Q: The target is a cupredoxin domain-containing protein from Thalassomonas, possibly just one domain of it: MKTITALASLGLLLLSGLASAKQVEVSIYKKKFTPQQVVIAPGDTVIWRNKEKRQYHNVWFKQFSKEEPDIFFPGETFEQRFDKEGTYPYECGPHPKMTGTVIVKAG

The starting design is a minibinder of 92 residues: EAELEELFKAFQKLMQKFQQMRRRMQQRGQGAAAAKAERKFELFDRAEQRMQQQYQQMRQRQGPSEEEQEFRAEMRDIMKFMQRQMQRLQQQ

Backbone model:
Amino acid sequence: MKTITALASLGLLLLSGLASAKQVEVSIYKKKFTPQQVVIAPGDTVIWRNKEKRQYHNVWFKQFSKEEPDIFFPGETFEQRFDKEGTYPYECGPHPKMTGTVIVKAG
Amino acid sequence: EAELEELFKAFQKLMQKFQQMRRRMQQRGQGAAAAKAERKFELFDRAEQRMQQQYQQMRQRQGPSEEEQEFRAEMRDIMKFMQRQMQRLQQQ
Repeated sequence: MKTITALASLGLLLLSGLASAKQVEVSIYKKKFTPQQVVIAPGDTVIWRNKEKRQYHNVWFKQFSKEEPDIFFPGETFEQRFDKEGTYPYECGPHPKMTGTVIVKAG
Repeated sequence: EAELEELFKAFQKLMQKFQQMRRRMQQRGQGAAAAKAERKFELFDRAEQRMQQQYQQMRQRQGPSEEEQEFRAEMRDIMKFMQRQMQRLQQQ
């Protein structure tokens, strides 16, 4: 006896396999994060790109760690995947008035 | 000028202190904490190379400029960052 459920299960798996995580870029220039606020879905990645001429920056989520992260130089990037819904404010440690926010929520 | 040269000498002294700390931590052993510290020292090496190159460029221009003022501010900012990281490493 052959069941139709096997075909339906395969089709469902194929549909879920087509969903792709996205990458969103935040530019760092003139001591600003642009865009200052990004909204993403769980599983997405944010990429910060340092577009300064000389200035060093980092991306510090103080609610996650009291330890200031490493800086990165002009032309370099920092990447962070977000798997859990929430609001994630951050700042640059050397420049605490440089702030931004990542909002993670289901579409 | 003399302000730029004095600031760069202070930066070089800070780098000497970091290299002394690096040597002491390498003598203490291995593990995750040692690997994390070494990654920070490698970051400081890259910072030193960039500061050295930019300092030589500023010396070639002679005299004060807005670009030199920006460079001095940037050097002070990186020195403060490095000092904070040094304090963190000493507490471990």

Where do they meet?

A: Binder helices 2 and 3 lie against a site made mostly of target loops. It includes basic K53 and R54, acidic E67, E68, D70 and E76, and the ring-bearing or nonpolar Y56, I71, F73, P94 and H95. Every structure and effect described here comes from a computed prediction, not a measurement. Each mutant is compared with the reference, the best design so far.

Q: Binder A47, in helix 2, rests on target F73, and D77, in helix 3, hydrogen-bonds to target H95. Does A47N/D77G retain, exceed or fall short of the starting design's binding?

A: It is predicted to fall short. N47 still meets F73, but G77 trades the H95 bond for a backbone bond to target Y56, and binder E70 and E74 lose their salt bridges to target R54. Glycine may also loosen the helix, though neither replacement can be blamed alone.

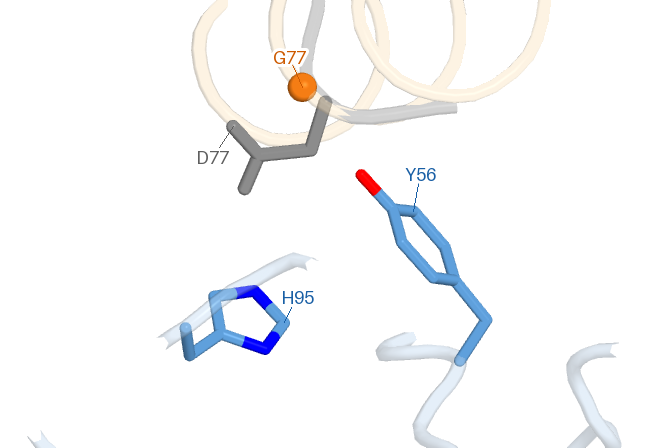
D77G beside target Y56 and H95, with the old side chain gray, the new one orange and target residues blue. In every panel, a dashed line is a polar contact in that particular model; the text counts only contacts that most of the models share.

Q: Binder E74, in helix 3, lies against target R54 and Q55 and forms a salt bridge with R54. How does E74K affect recognition?

A: Predicted recognition suffers badly, and the binder cannot be placed with confidence. There are no reliable new contacts to read, but a positive charge facing the arginine would plausibly turn attraction into repulsion.

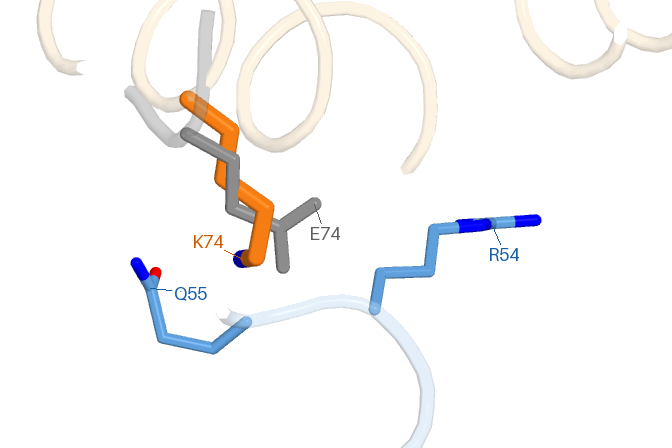
E74K with target R54 and Q55.

Q: Binder M51, in helix 2, only grazes target Y56. Could M51L give a tighter hold?

A: No, the modelled hold stays similar. Leucine also just brushes Y56, so one marginal nonpolar contact seems to stand in for another. Methionine stays.

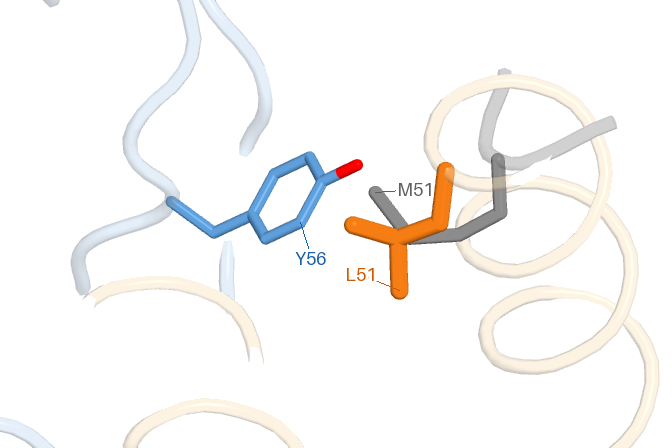
M51L near target Y56.

Q: Binder R88, in helix 3, leans on target E67 and forms a salt bridge with it. Verdict on R88Y?

A: Beneficial, by prediction, and it becomes the reference. The tyrosine lies against both target E67 and E68, while binder K40 picks up a salt bridge to E67. The ring may cover more of this loop while the lysine takes over the charge pairing.

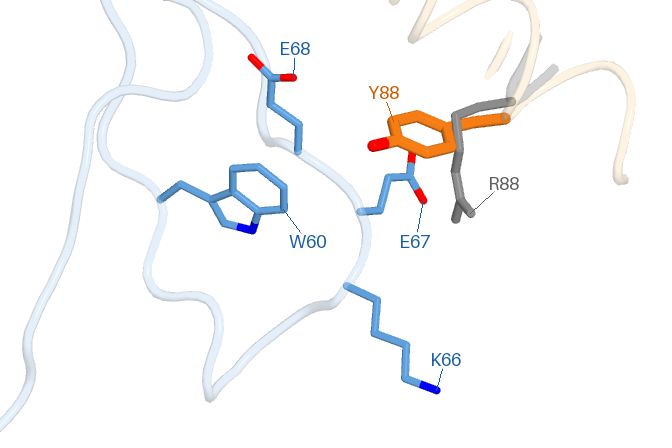
R88Y among target W60, K66, E67 and E68.

Q: Binder R50, in helix 2, sits on target F73, and F81, in helix 3, on target E68, D70 and I71. Does R50H/F81W match, beat or trail the reference?

A: It is predicted to beat it, and both replacements are carried forward. H50 hydrogen-bonds to target Y56 and nestles against Y56 and P74. W81 contacts target D70, I71 and P94 and bonds to the backbone of P69, which phenylalanine's ring cannot do.

Binder M51 and Q54 also engage Y56, although the binder's K40 bridge to E67, E70 bridge to R54 and A47 contact with F73 disappear. Rings that both pack and hydrogen-bond may suit this partly polar surface, but the credit belongs to the pair.

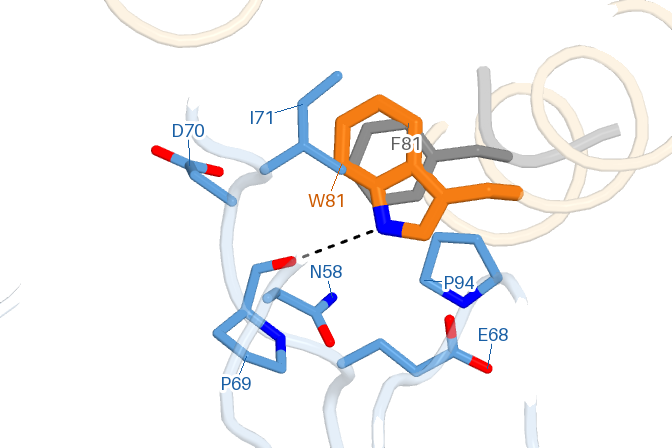
F81W among target N58, E68, P69, D70, I71 and P94.

Q: Binder E74 now lies against target Q55 and Y56, hydrogen-bonding to H95 and the Y56 backbone. What does E74Q do to recognition?

A: Predicted recognition drops sharply. Q74 shifts toward target R54 and bonds to its backbone, giving up Y56 and H95. Binder D77 gains a bond to H95, but H50 leaves target P74 and I78 leaves target P94. Glutamine is nearly glutamate's size, so the charged carboxylate is probably what matters.

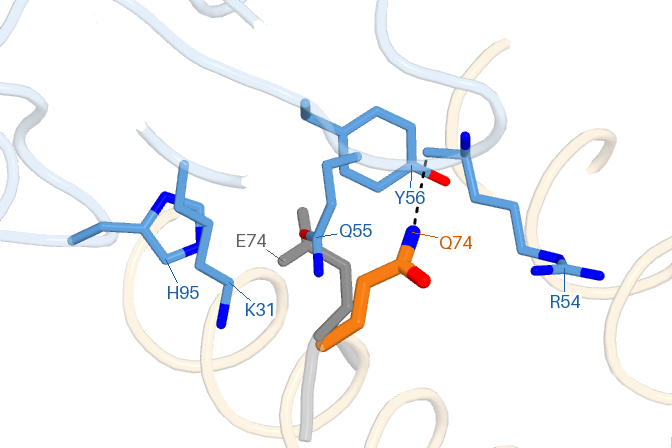
E74Q with target K31, R54, Q55, Y56 and H95.

Q: Binder Q54, in helix 2, touches target R54 and hydrogen-bonds to it and to Y56, while E74 bonds to Y56 and H95. Could Q54Y/E74Q tighten the hold?

A: No, the computed hold is far looser. Y54 stays on R54, bonding to its backbone, but loses Y56, as does binder H50. Q74 again lacks the H95 bond. E74Q alone already costs heavily, so this says little about the tyrosine except that it offers no rescue.

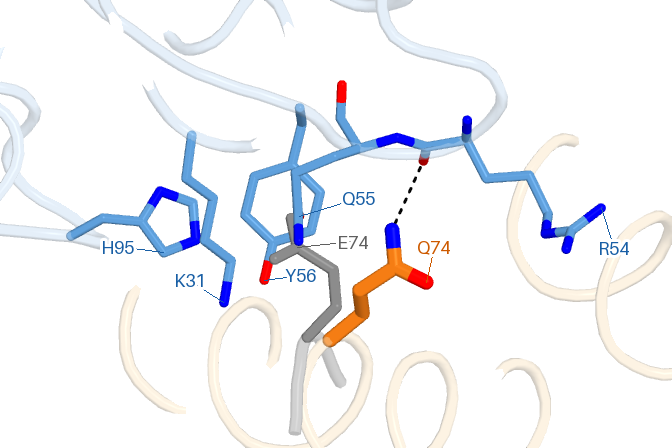
E74Q, from the Q54Y/E74Q mutant, with target K31, R54, Q55, Y56 and H95.

Q: Binder Y88 rests on target E67 and E68. Verdict on the reversion Y88R?

A: Neutral in the prediction, so tyrosine stays. The arginine touches only E67, and binder W81 gains a hydrogen bond to target E68. Tyrosine's earlier advantage apparently depends on its surroundings and is not evident with H50 and W81 present.

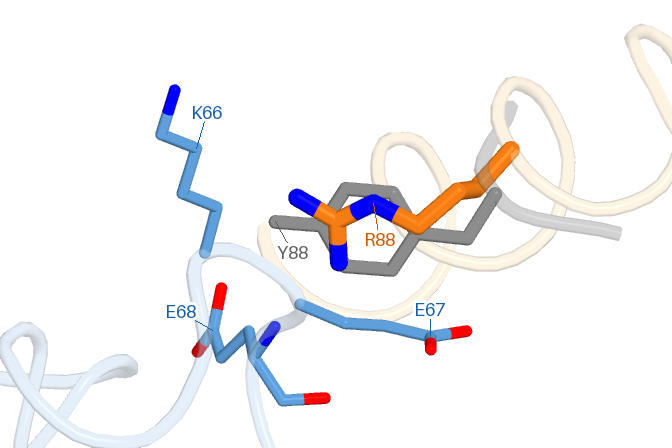
Y88R beside target K66, E67 and E68.

Q: Binder R46, in helix 2, contacts target F73 and pairs with E76. The binder's own E67, in helix 3, pairs with target R54. Does R46H/E67Y keep, improve or reduce binding?

A: Predicted binding is greatly reduced. H46 still touches F73 and Y67 still touches R54, but both salt bridges are gone, and binder H50 loses its bond to target Y56. Packing seemingly cannot replace charge pairing at these edges, though the cost cannot be divided between the replacements.

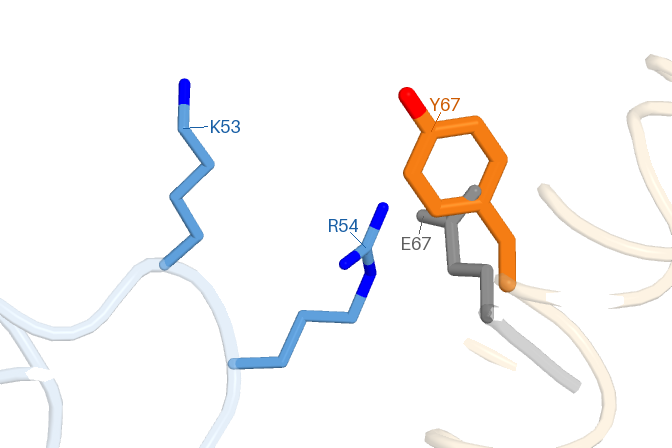
E67Y beside target K53 and R54.

Q: Binder E74 bonds to target Y56 and H95, while W81 bonds to the target's P69 backbone and covers D70, I71 and P94. How does recognition fare with E74Q/W81V?

A: It suffers in the prediction. Q74 again turns to target R54, and the small valine reaches only E68 and P94. Yet the drop is milder than with E74Q alone, so this does not show that tryptophan is essential. New links from binder K40 and Y88 to target E67 may compensate in part.

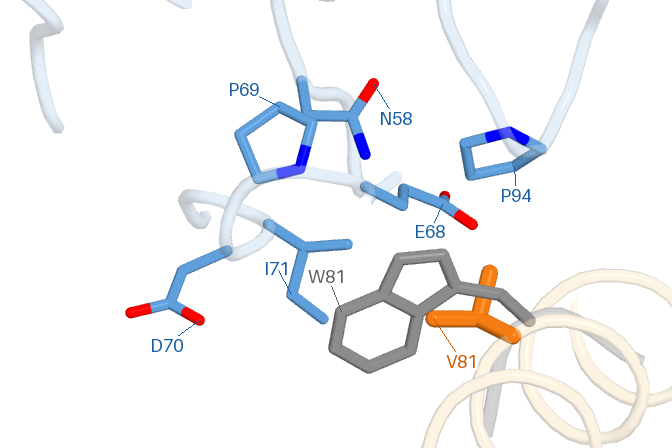
W81V among target N58, E68, P69, D70, I71 and P94.

Q: Binder G63, in the loop between helices 2 and 3, has no stable contact with the target. Could G63I strengthen the hold?

A: No, the expected hold is similar. Isoleucine finds no lasting partner either, and binder E67 stops packing against target R54 at no evident cost. Glycine stays.

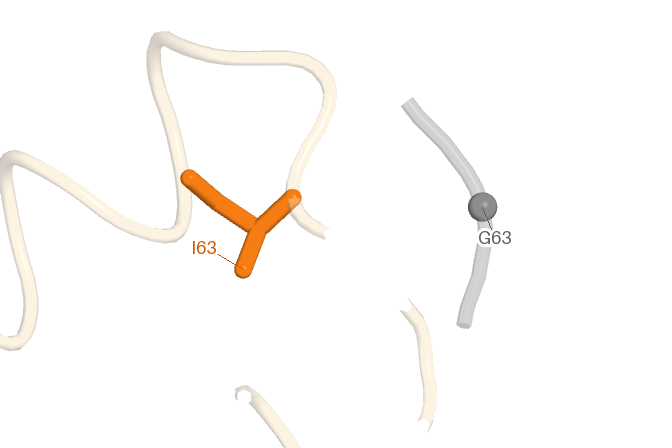
G63I, with the old binder laid onto the new pose and no target residue close enough to draw.

Q: Binder A47 now makes only glancing contact with target Y56 and F73. Verdict on A47L?

A: Predicted to be beneficial, and it joins the reference. Leucine reaches target Y56 and I71, probably filling a nonpolar gap that alanine leaves open. The similarly sized but polar asparagine brought no predicted gain earlier, which fits, although D77G clouds that comparison.

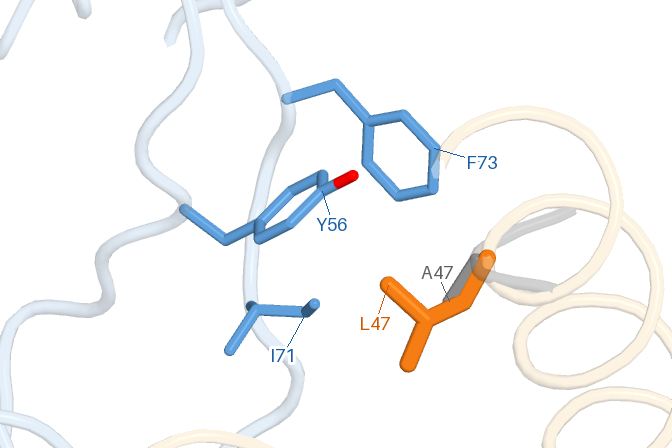
A47L with target Y56, I71 and F73.

Q: Neither binder D45, in helix 2, nor G63 touches the target consistently. Does D45R/G63I bind better, worse or equally?

A: About equally, by prediction, so neither is kept. Both new side chains stay out of steady contact, which probably explains why even a charge reversal is tolerated. Binder L47 loses target I71 and Q54 loses its bond to the target's R54 backbone, without apparent penalty.

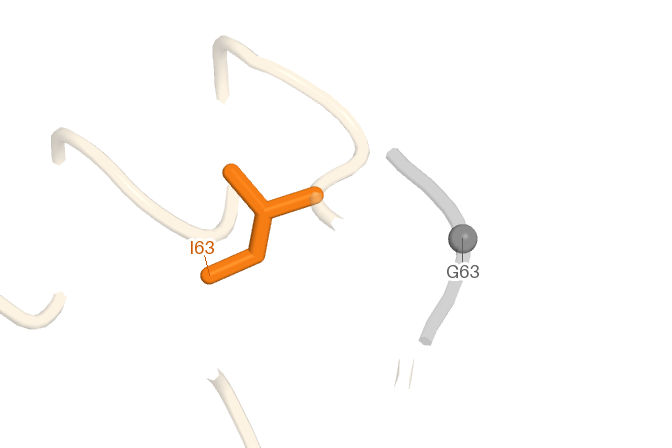
G63I, from the D45R/G63I mutant, with the old binder laid onto the new pose and no target residue near enough to draw.

Q: With L47 in place, binder G63 still has no regular partner on the target. How does G63I alone affect recognition?

A: Modelled recognition is essentially the same, and the reference stands. I63 makes no steady contact, and binder E67 again stops packing on target R54. This loop position seems to contribute little.

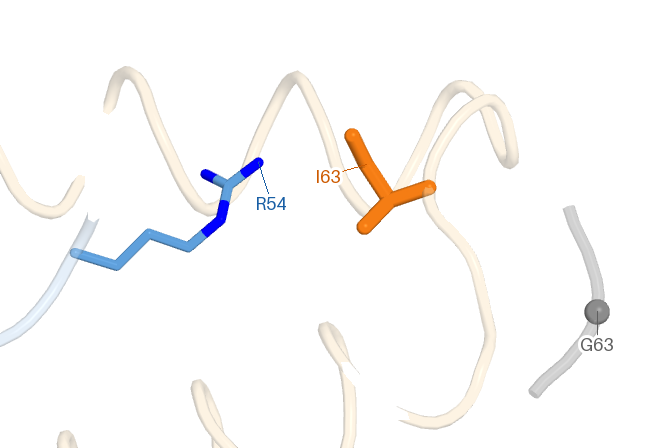
G63I near target R54, with the old binder laid onto the new pose.

Q: In this reference, binder E74 still touches target Q55 and bonds to H95 and the Y56 backbone. Could E74Q give a firmer hold here?

A: No, a looser one is predicted, though the loss is smaller than before. Q74 bonds to the backbone of Q55 and Y56 but not to H95. Binder L47 moves from target I71 to F73, and I78 leaves target P94. Backbone bonds apparently do not make up for the carboxylate.

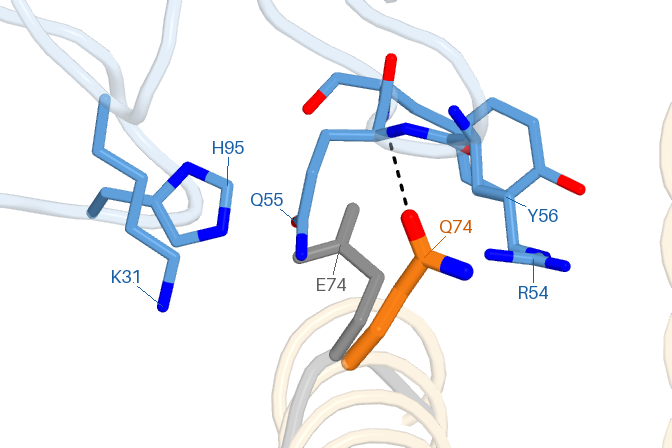
E74Q in the L47 background, with target K31, R54, Q55, Y56 and H95.

Q: Binder K9, in helix 1, has no steady target contact, while E74 engages target Q55, Y56 and H95. Verdict on K9E/E74Q?

A: Detrimental, as computed. E9 stays clear of the target, and Q74 bonds to the backbone of target R54, Q55 and Y56 but again misses H95. The result resembles E74Q alone, suggesting that a distant negative charge cannot replace the local one.

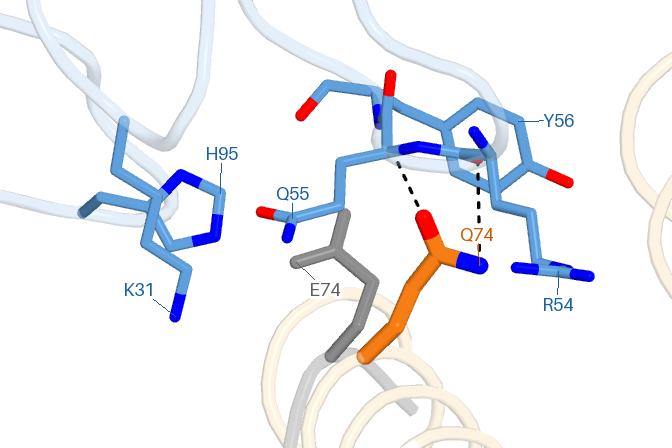
E74Q, from the K9E/E74Q mutant, with target K31, R54, Q55, Y56 and H95.

Q: Which design comes out best?

A: The one carrying A47L/R50H/F81W/R88Y, which has a confidently modelled interface and is predicted to bind far better than the start: EAELEELFKAFQKLMQKFQQMRRRMQQRGQGAAAAKAERKFELFDRLEQHMQQQYQQMRQRQGPSEEEQEFRAEMRDIMKWMQRQMQYLQQQ

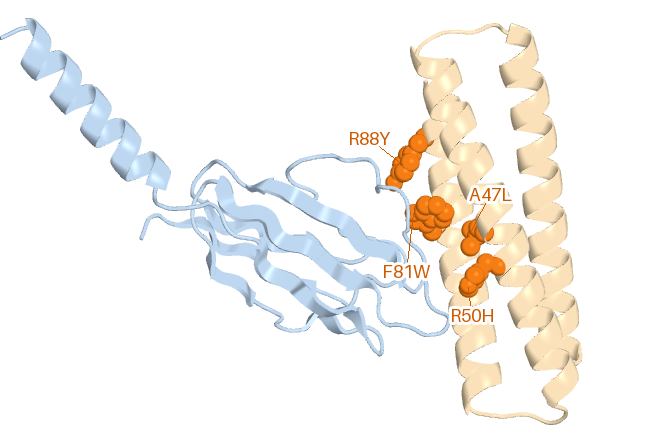
The whole final complex, with the target pale blue, the binder pale orange and side chains that differ from the start as orange spheres.

Q: What does this target want from a binder?

A: The predictions favor a snug cover over target Y56, I71, F73 and P94. That means leucine at binder position 47, supported by L43, M51 and I78, and rings able to hydrogen-bond at 50 and 81, where histidine and tryptophan are supported only as a pair. Tyrosine suits 88, beside target E67 and E68, although arginine does about as well once that pair is present.

They also favor keeping the polar anchors, above all glutamate at binder 74, bonded to target H95 and the Y56 backbone. Around the edge, opposite charges meet: binder E67 with target K53 and R54, binder K40 with target D70, binder R46 with target E76, and binder R84 with target E68.

The predictions argue most clearly against lysine or glutamine at 74, and also against the paired replacements R46H/E67Y and A47N/D77G. Changes at binder positions 9, 45 and 63, which lack steady target contacts, offer no predicted gain.